Reading a nanobody interface, mutation by mutation

Our target is an Activator of Hsp90 ATPase homologue 1/2-like C-terminal domain-containing protein, with this sequence: MDNLFSHAASEAAGTAEPASTGELDPVVYTVVVPGAVARAFMGFTEHTHLWWPLEEHSVYGAGSYVEFEENLVLESADDGRTAVWGSIDDWQPPLSFHASWHPGTSAVWSTEVRVAFRTVEDGTELRLVHSGWEGAEDPAAARADYAAGWPGVLDRFVRFMGGSGA

Our binder is a nanobody of 119 residues, and it starts out like this: QVQLQESGGGLVQAGGSLRLSCAASGFTVSYLLTGWYRQAPGKEREFVAQIGYDGSTGYADSVKGRFTISRDNAKNTVYLQMNSLKPEDTAVYYCARNRGGFSPARLYWGQGTQVTVSS

Modelled complex:
């Protein structure tokens, strides 16, 4: 007896075939927030410091400041130290951006993050795709680390925007 | 394996100088934020200096103008030149690098080297 209800709780990972054998699959997350696409884009990119869990997911920890500055995602500590998390190579406000992603390292160990926003019935859907794991120092460990961490980061964004769990 | 080996600590009189070395293996120091931290007895470990992958440097206020961090990429080694040493600089000095990934503030630590500054 094939019973499909045992599969209903699983969210499908991205199904795009890897470009070559041995590639790790992208991590894909989707959240919905109230309000228009432009408001969601601004909340994600201009107010990042207000919701990003800097105490857990930053180079310098609590008290640092993260911002989208020109073509960089940049963290600043209160003592003046800086760290580049990534470089933006496609900037399409209010719909999407694409950036290299390498918090804590130089760009020689970069992965790729794409974030896209679209209108849905109850607000704006944000879709985050994190890929390019072969660029990391340890691809399997990096993927596992980000897969475990992105849900909590995105939950902070949803709460900041006044999302449905509020 | 990621390893950090500190050396160059010792006993020095106030006003003196020491140079600490941190030899790295299992990774390339120029790809990461690498730095020096110190821990005095009964105190928490505190930041001293760091050098970024782009060569930029940062210092704790208590050491600015006296300490200089540098890196020799050919030797995969980070240095801390400590001048005008004071008794309050007495501590175990640790070299550390960050991890890449989502919790980069978690550090890989060396074993530490003792610096003792006598008055």
């Amino acid at each position: 007896m094939d019973n499909l209800f045992s599969h209903a709780a699983s969210e499908a990972a991205g199904t795009a075939e890897p470009a070559s054998t041995g590639e790790l699959d992208p991590v894909v997350y989707t959240v919905v927030v109230p309000g228009a696409v432009a408001r969601a884009f601004m909340g994600f990119t201009e107010h990042t410091h207000l919701w990003w869990p800097l105490e857990e997911h930053s180079v310098y920890g609590a008290g640092s400041y993260v911002e989208f500055e020109e073509n960089l995602v940049l963290e600043s500590a209160d003592d003046g130290r800086t760290a580049v998390w990534g470089s933006i190579d496609d900037w399409q406000p209010p719909l999407s951006f694409h950036a290299s992603w390498h918090p804590g390292t130089s760009a020689v160990w970069s992965t790729e993050v794409r974030v896209a926003f679209r209108t849905v019935e109850d607000g704006t859907e944000l879709r985050l795709v994190h890929s390019g794991w072969e660029g990391a120092e340890d691809p399997a460990a990096a993927r596992a680390d980000y897969a475990a961490g992105w849900p909590g980061v995105l939950d902070r964004f949803v709460r900041f925007m006044g999302g449905s769990g509020a | 394996q990621v390893q950090l080996q500190e050396s160059g600590g010792g006993l020095v009189q106030a006003g003196g100088s020491l140079r600490l070395s941190c030899a790295a293996s299992g990774f390339t120091v120029s790809y990461l934020l690498t730095g020096w931290y110190r821990q005095a007895p009964g105190k928490e470990r505190e930041f001293v200096a760091q050098i970024g992958y782009d060569g930029s440097t940062g210092y704790a206020d208590s050491v600015k103008g006296r300490f200089t961090i540098s890196r020799d990429n050919a030797k995969n080694t980070v240095y801390l030149q400590m001048n005008s040493l004071k008794p309050e600089d007495t501590a175990v000095y640790y070299c550390a690098r960050n991890r890449g990934g989502f919790s980069p503030a978690r550090l890989y630590w060396g074993q530490g080297t003792q610096v003792t500054v006598s008055s």

The site is made largely of target loops, around H57 to Y60 and P103 to W109, along with a strand carrying R81 and a helix carrying Y146 and W150. The binder's CDR1 lies along the loop with W109, CDR2 reaches Y60, R81 and T105, and CDR3 meets both loops and the helix. Numbering is sequential along each chain, with no antibody scheme.

All the structures and outcomes here are computed predictions, and none has been tested by experiment. We compare each design with the working design, meaning the best one so far, and carry mutations forward only when they improve on it.

We begin with F27N in CDR1 and S103Y in CDR3. What this pair does, basically, is cut predicted binding sharply. Beforehand, binder F27 just brushes target E137, and binder S103 sits lightly against target E56, H57 and D145. Afterwards, the binder cannot be placed with confidence. A tyrosine may be too bulky for that spot, but we can't separate the two mutations.

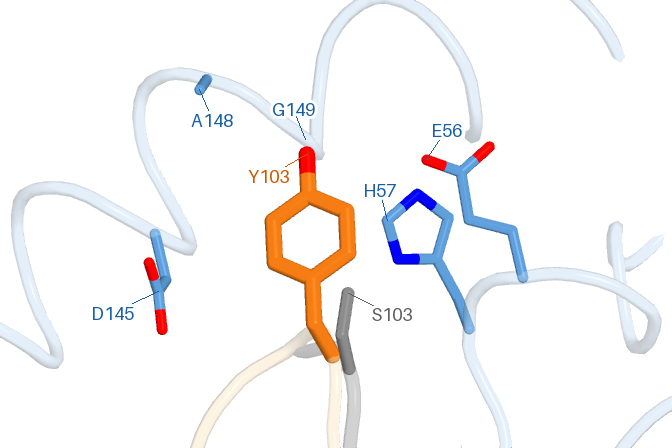
Binder S103Y, with the old side chain in gray, the new one in orange, and target E56, H57, D145, A148 and G149 in blue. Only one of the repeated predictions is pictured each time, with dashes for its possible hydrogen bonds; only those that persist from model to model count as bonds in the text.

The predicted verdict on N98K, in CDR3: binding worsens. The asparagine rests against target G104 and hydrogen-bonds to its backbone, whereas lysine gives no reliable complex. A long, charged side chain is probably hard to house so close to the target's main chain.

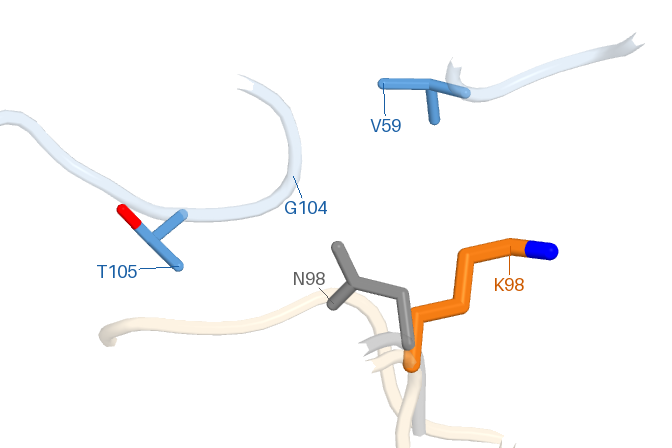
Binder N98K beside target V59, G104 and T105.

What we model next is F102Y, also in CDR3, and it appears to impair binding severely. The phenylalanine sits among target W52, H57, Y146, G149, W150 and V153, while its backbone hydrogen-bonds to H57 and D145. Tyrosine adds only a hydroxyl, yet no dependable binding arrangement emerges. The likely reading is that this largely aromatic pocket has no room, or no partner, for that polar group.

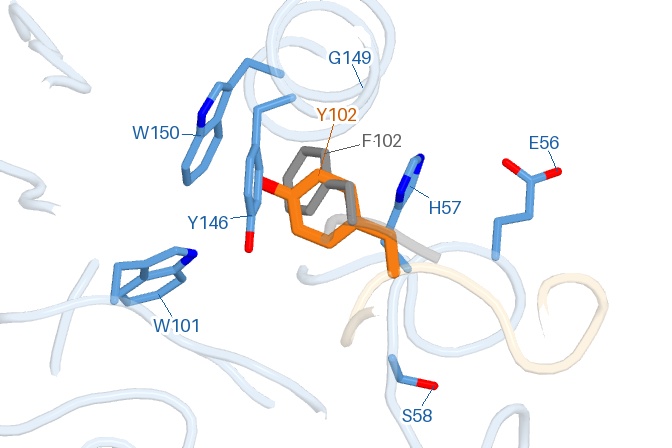
Binder F102Y among target residues including H57, W101, Y146, G149 and W150.

The binder bearing L33I, in CDR1, is predicted to outperform the working design, so we keep it. Leucine only grazes target V59, Y60, A83 and G104, and isoleucine grazes the same set without A83. Those contacts don't explain the gain. Isoleucine branches closer to the backbone, which might help set the shape of the loop.

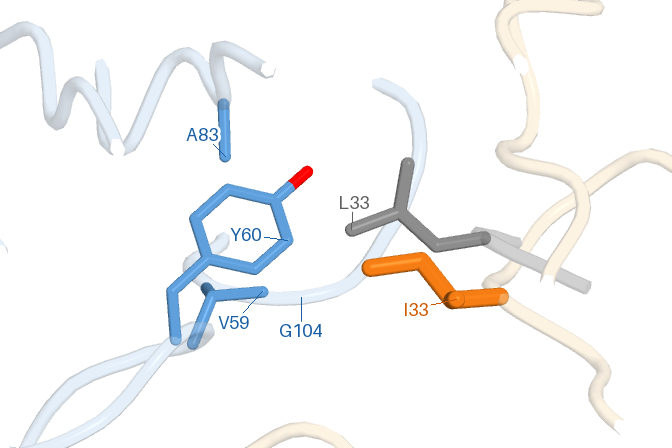
Binder L33I near target V59, Y60, A83 and G104.

Now take S103N with P104T, neighbors in CDR3. What they do, in the prediction, is reduce binding. Asparagine skims the same target residues as serine did. Proline lies against target S58, V59 and P103, and threonine keeps most of that while hydrogen-bonding to the backbone of S58 and V59. Elsewhere, binder L32 gains contact with target T105, but binder N98 loses its bond to target G104. The new bonds may not repay that loss and the loss of proline's stiffness, though either mutation could be responsible.

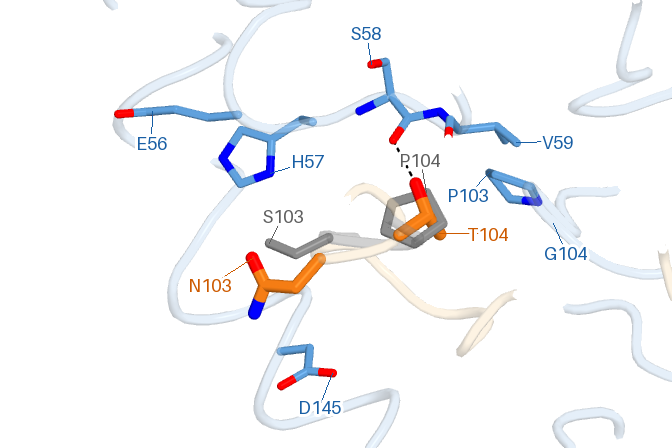
Binder S103N and P104T with target E56 through V59, P103, G104 and D145.

For G101N, in CDR3, the computed verdict is weaker binding. Glycine's backbone hydrogen-bonds to target Y146. Asparagine trades that for a backbone bond with target P103, and leans on A142 and Y146. So added contact need not help, and this stretch of the loop may sit best with no side chain here.

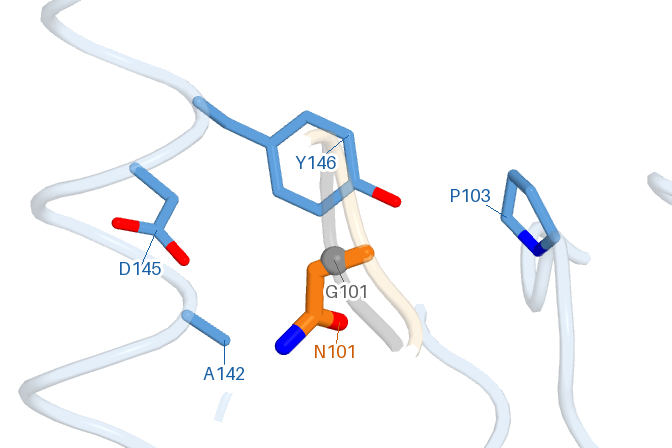
Binder G101N beside target P103, A142, D145 and Y146.

Here we model T34V in CDR1 with A105G in CDR3, and the pair appears to enhance binding, so both go forward. Binder position 34 has no lasting contact with the target either way. Binder A105, which had a backbone bond with target S58 at the start, only brushes S58 and V59 in the working design, and with glycine that bond returns. Glycine may let the backbones approach more easily, but valine could also be helping from within the nanobody.

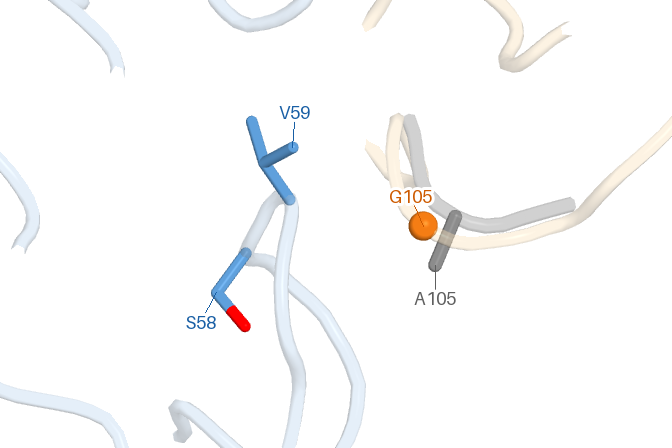
Binder A105G next to target S58 and V59.

The binder bearing L32K in CDR1 and Y53F in CDR2 falls far below the working design in predicted binding. Leucine had been lying against target T105 and W109, and tyrosine against T105 and S106, with a hydrogen bond to the backbone of target V84. Now the binder's placement is uncertain. We have put a charge on a hydrophobic contact and removed a hydroxyl, and either could be costly.

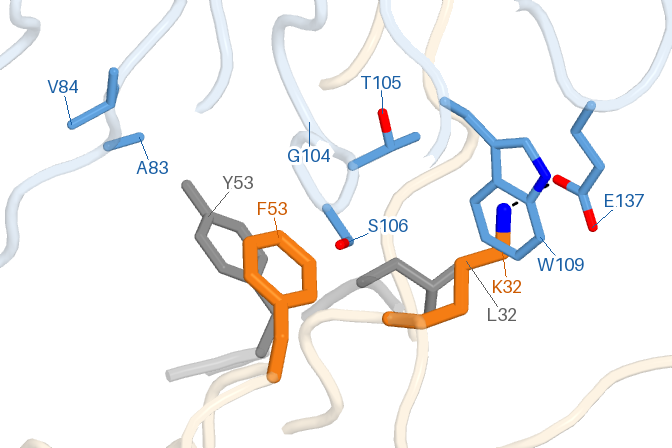
Binder L32K and Y53F with target residues including V84, T105, S106 and W109.

What P104L does in CDR3, basically, is lower predicted binding. Leucine covers target S58, V59 and P103 just as proline does, but its neighbors change. Binder G101 switches its backbone bond from target Y146 to P103, and binder G105 lets go of target S58. That suggests proline's ring holds the loop in a useful shape, which would also fit the design with threonine here.

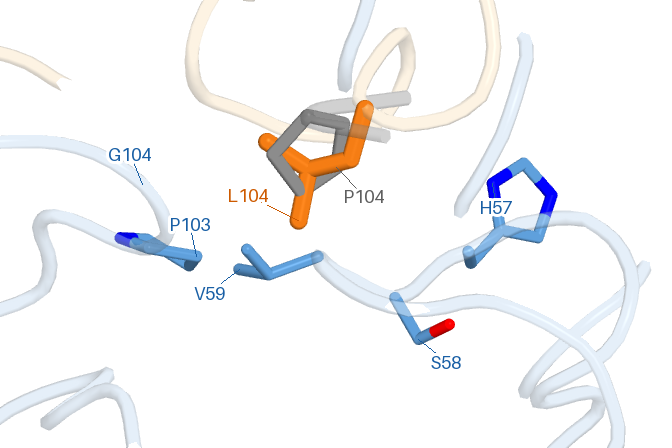
Binder P104L against target H57, S58, V59, P103 and G104.

The predicted verdict on G101H, in CDR3: binding is much worse. Histidine rests on target A142 and Y146, but the backbone bond to Y146 is gone. So are the backbone bonds from binder F102 to target D145 and from binder G105 to target S58. As with asparagine, a side chain here seems to displace the loop, and the larger one costs more.

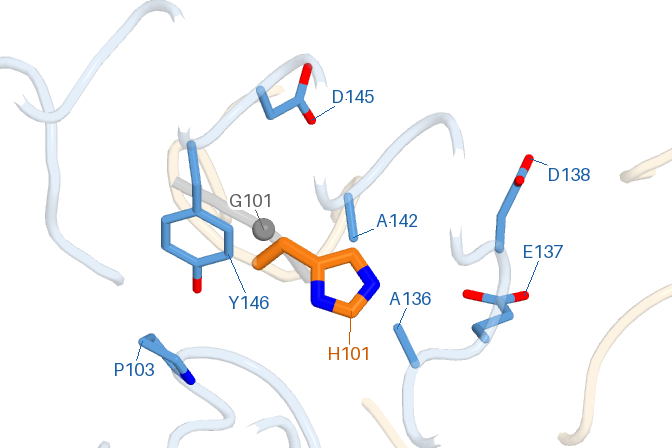
Binder G101H among target residues including P103, A142, D145 and Y146.

The mutation modeled in this case is R106K, in CDR3, and it appears to strengthen binding, so it joins the working design. Both residues are positively charged, and neither stays in touch with the target. Elsewhere, binder Y53 gains packing against target G104 while binder N98 loses it. The contacts offer no clear reason for the improvement.

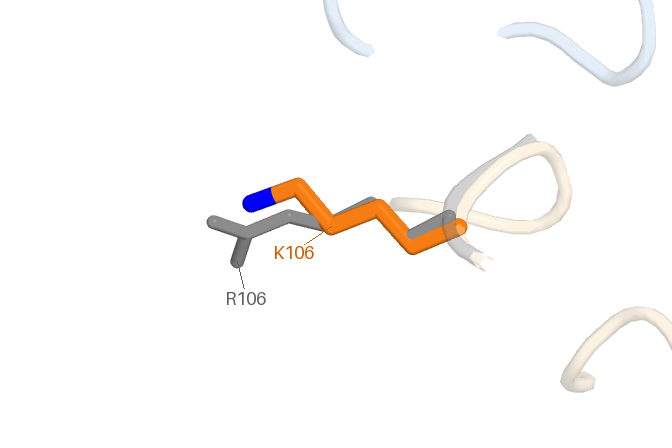
Binder R106K, with no target residue near enough to be drawn.

The binder bearing Y53F alone, in CDR2, is predicted to underperform the working design. The ring still lies on target T105 and S106, but the hydrogen bond to the V84 backbone disappears, and packing against target G104 passes back to binder N98. The hydroxyl seems useful, perhaps for positioning the ring. The drop is smaller than when L32K came along, which suggests that lysine added a cost of its own.

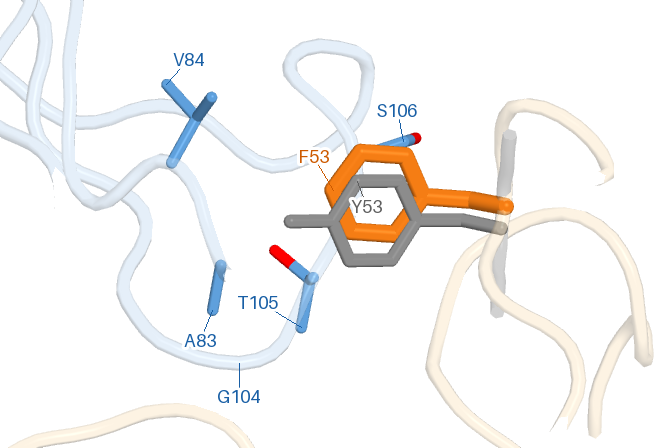
Binder Y53F beside target A83, V84, G104, T105 and S106.

Then we have P104E with G105F, in CDR3. What they do is reduce predicted binding by a wide margin. Glutamate gives up proline's seat on target S58, V59 and P103 and merely skims E56 and H57. Phenylalanine reaches target Y60 but lacks glycine's bond with S58. Binder S103 gains bonds to target D145, yet binder Q50 and G101 lose theirs to target R81 and Y146, respectively. Replacing a proline and a glycine together probably reshapes the loop, though we can't divide the cost between them.

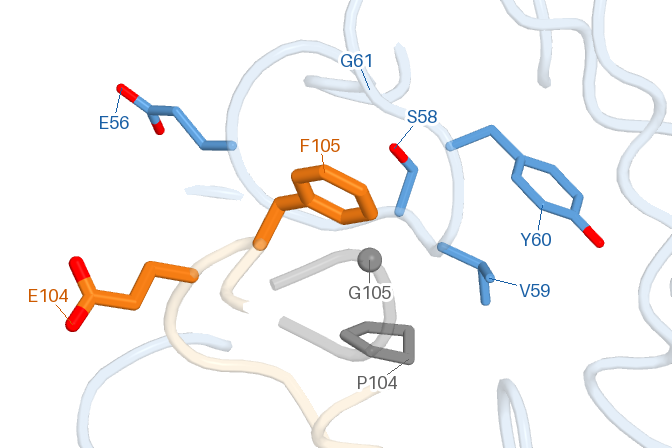
Binder P104E and G105F, with the old binder laid onto the new pose, near target E56, S58, V59, Y60 and G61.

For S103G, in CDR3, the computed verdict is far weaker binding. Serine and glycine both touch the target only lightly, around E56 and H57. But binder P104 shifts from target V59 toward E55 and E56, binder G101 loses its bond to target Y146, and binder Y53 comes off target G104. Glycine may make this stretch too flexible. A residue with little contact of its own can still matter to its neighbors.

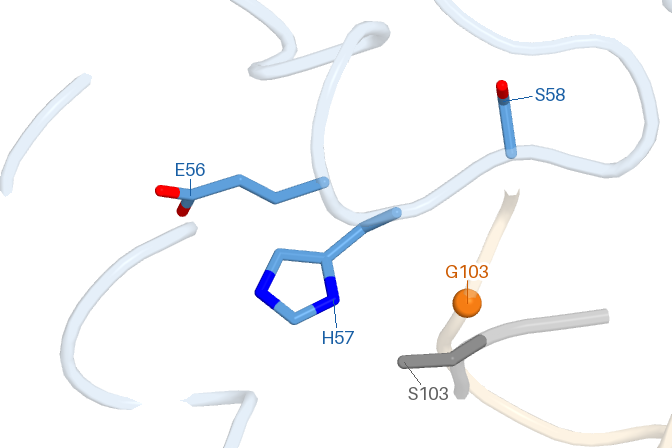
Binder S103G next to target E56, H57 and S58.

What we model now is N98V, in CDR3, and it appears to enhance binding, so we carry it forward. Asparagine's hydrogen bond to the backbone of target G104 gives way to valine's packing against that residue, and binder I33 gains a backbone-to-backbone bond with the same glycine. A compact, nonpolar side chain may let CDR1 settle against the target loop, where the long, charged lysine apparently did not fit.

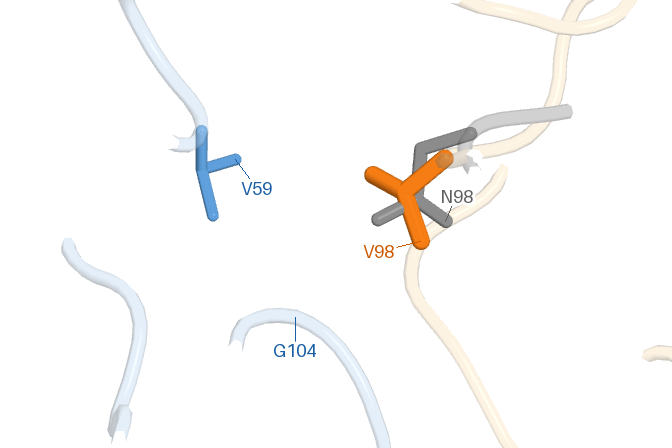
Binder N98V beside target V59 and G104.

The binder bearing L32G, in CDR1, is predicted to fall well short of the working design. Leucine's packing against target T105 and W109 vanishes, leaving a faint touch on target G104. Binder I33, Y53 and V98 all lose their hold on that glycine too, and new CDR3 contacts with target H57, P103 and D145 don't compensate. Leucine's hydrophobic bulk seems to support this whole patch, consistent with the design that had lysine here.

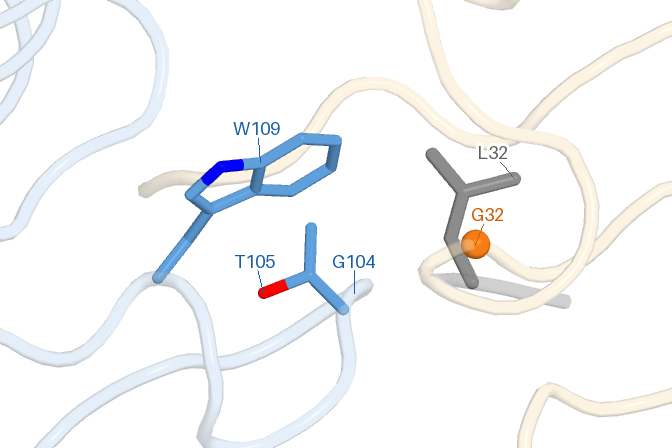
Binder L32G with target G104, T105 and W109.

What F27W does in CDR1, basically, is weaken predicted binding a great deal. Phenylalanine only grazes target W109 and E137, while tryptophan makes a hydrogen bond to E137. Meanwhile, binder L32 comes away from target T105, and binder I33 and Y53 lose their contacts with target G104. The larger ring plausibly gains its bond by pushing CDR1 out of position.

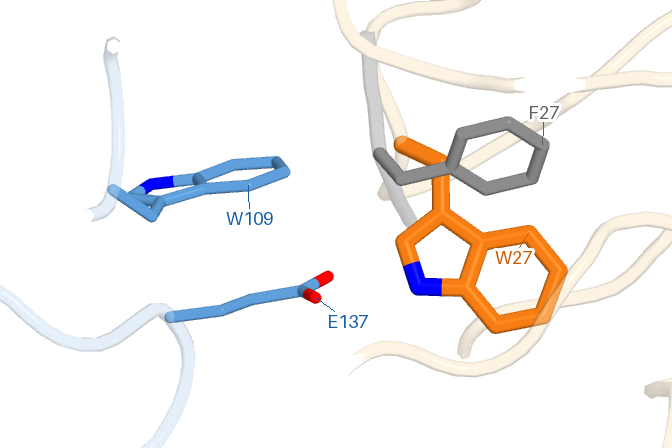
Binder F27W near target W109 and E137.

The predicted verdict on Q50I in CDR2 with G101F in CDR3: binding is much worse. Glutamine lies against target Y60 and R81 and hydrogen-bonds to both, and glycine has its backbone bond to target Y146. The mutated binder yields no trustworthy pose. Isoleucine's side chain can't make glutamine's bonds, and other side chains at binder position 101 have already proved costly, but this design isolates neither effect.

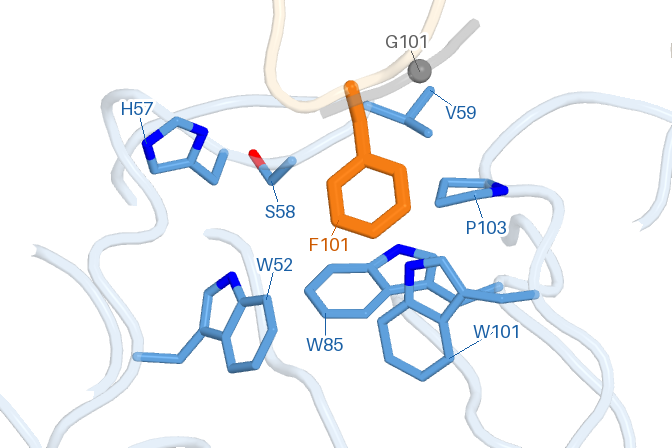
Binder G101F, with the variant laid onto the earlier design's pose, among target W52, H57, S58, V59, W85, W101 and P103.

The best design overall, then, carries L33I, T34V, N98V, A105G and R106K. It is predicted to bind far better than the start, and its interface is modeled with confidence. Here is its sequence: QVQLQESGGGLVQAGGSLRLSCAASGFTVSYLIVGWYRQAPGKEREFVAQIGYDGSTGYADSVKGRFTISRDNAKNTVYLQMNSLKPEDTAVYYCARVRGGFSPGKLYWGQGTQVTVSS

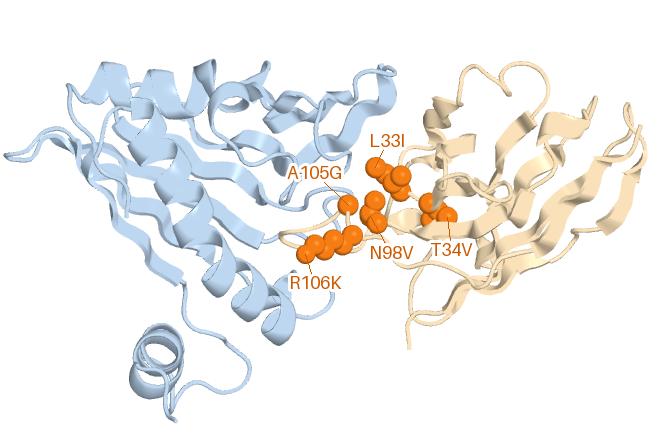
The whole final complex, with the target in pale blue, the binder in pale orange, and the side chains that differ from the start as orange spheres.

So what does this target want from a binder? In CDR3, the predictions favor phenylalanine at 102, in the pocket lined by target W52, H57, Y146 and W150. Around it, they favor residues that seem to preserve the loop's shape: glycine at 101 for the bond to target Y146, serine at 103, which ends up bonded to the backbone of target E56, and proline at 104. Glycine at 105 bonds with target S58, though its benefit is seen only together with T34V.

Along the target loop from G104 to W109, they favor moderately sized hydrophobic residues, binder L32, I33 and V98, together with tyrosine at 53. Lysine is preferred to arginine at binder position 106, for reasons that remain unclear. The interface also draws on binder Y31 against target V108 and W109, binder F47 and the polar Q50 against target R81, and a salt bridge from binder R97 to target E137, although none of these binder residues is varied alone.

What the predictions disfavor in the binder is a side chain at 101, a hydroxyl on the ring at 102, glycine at 32 or 103, replacing the proline at 104, lysine at 98, and a larger ring at 27. Above all, they favor close packing that preserves the backbone hydrogen bonds across this interface over new contacts that disturb them.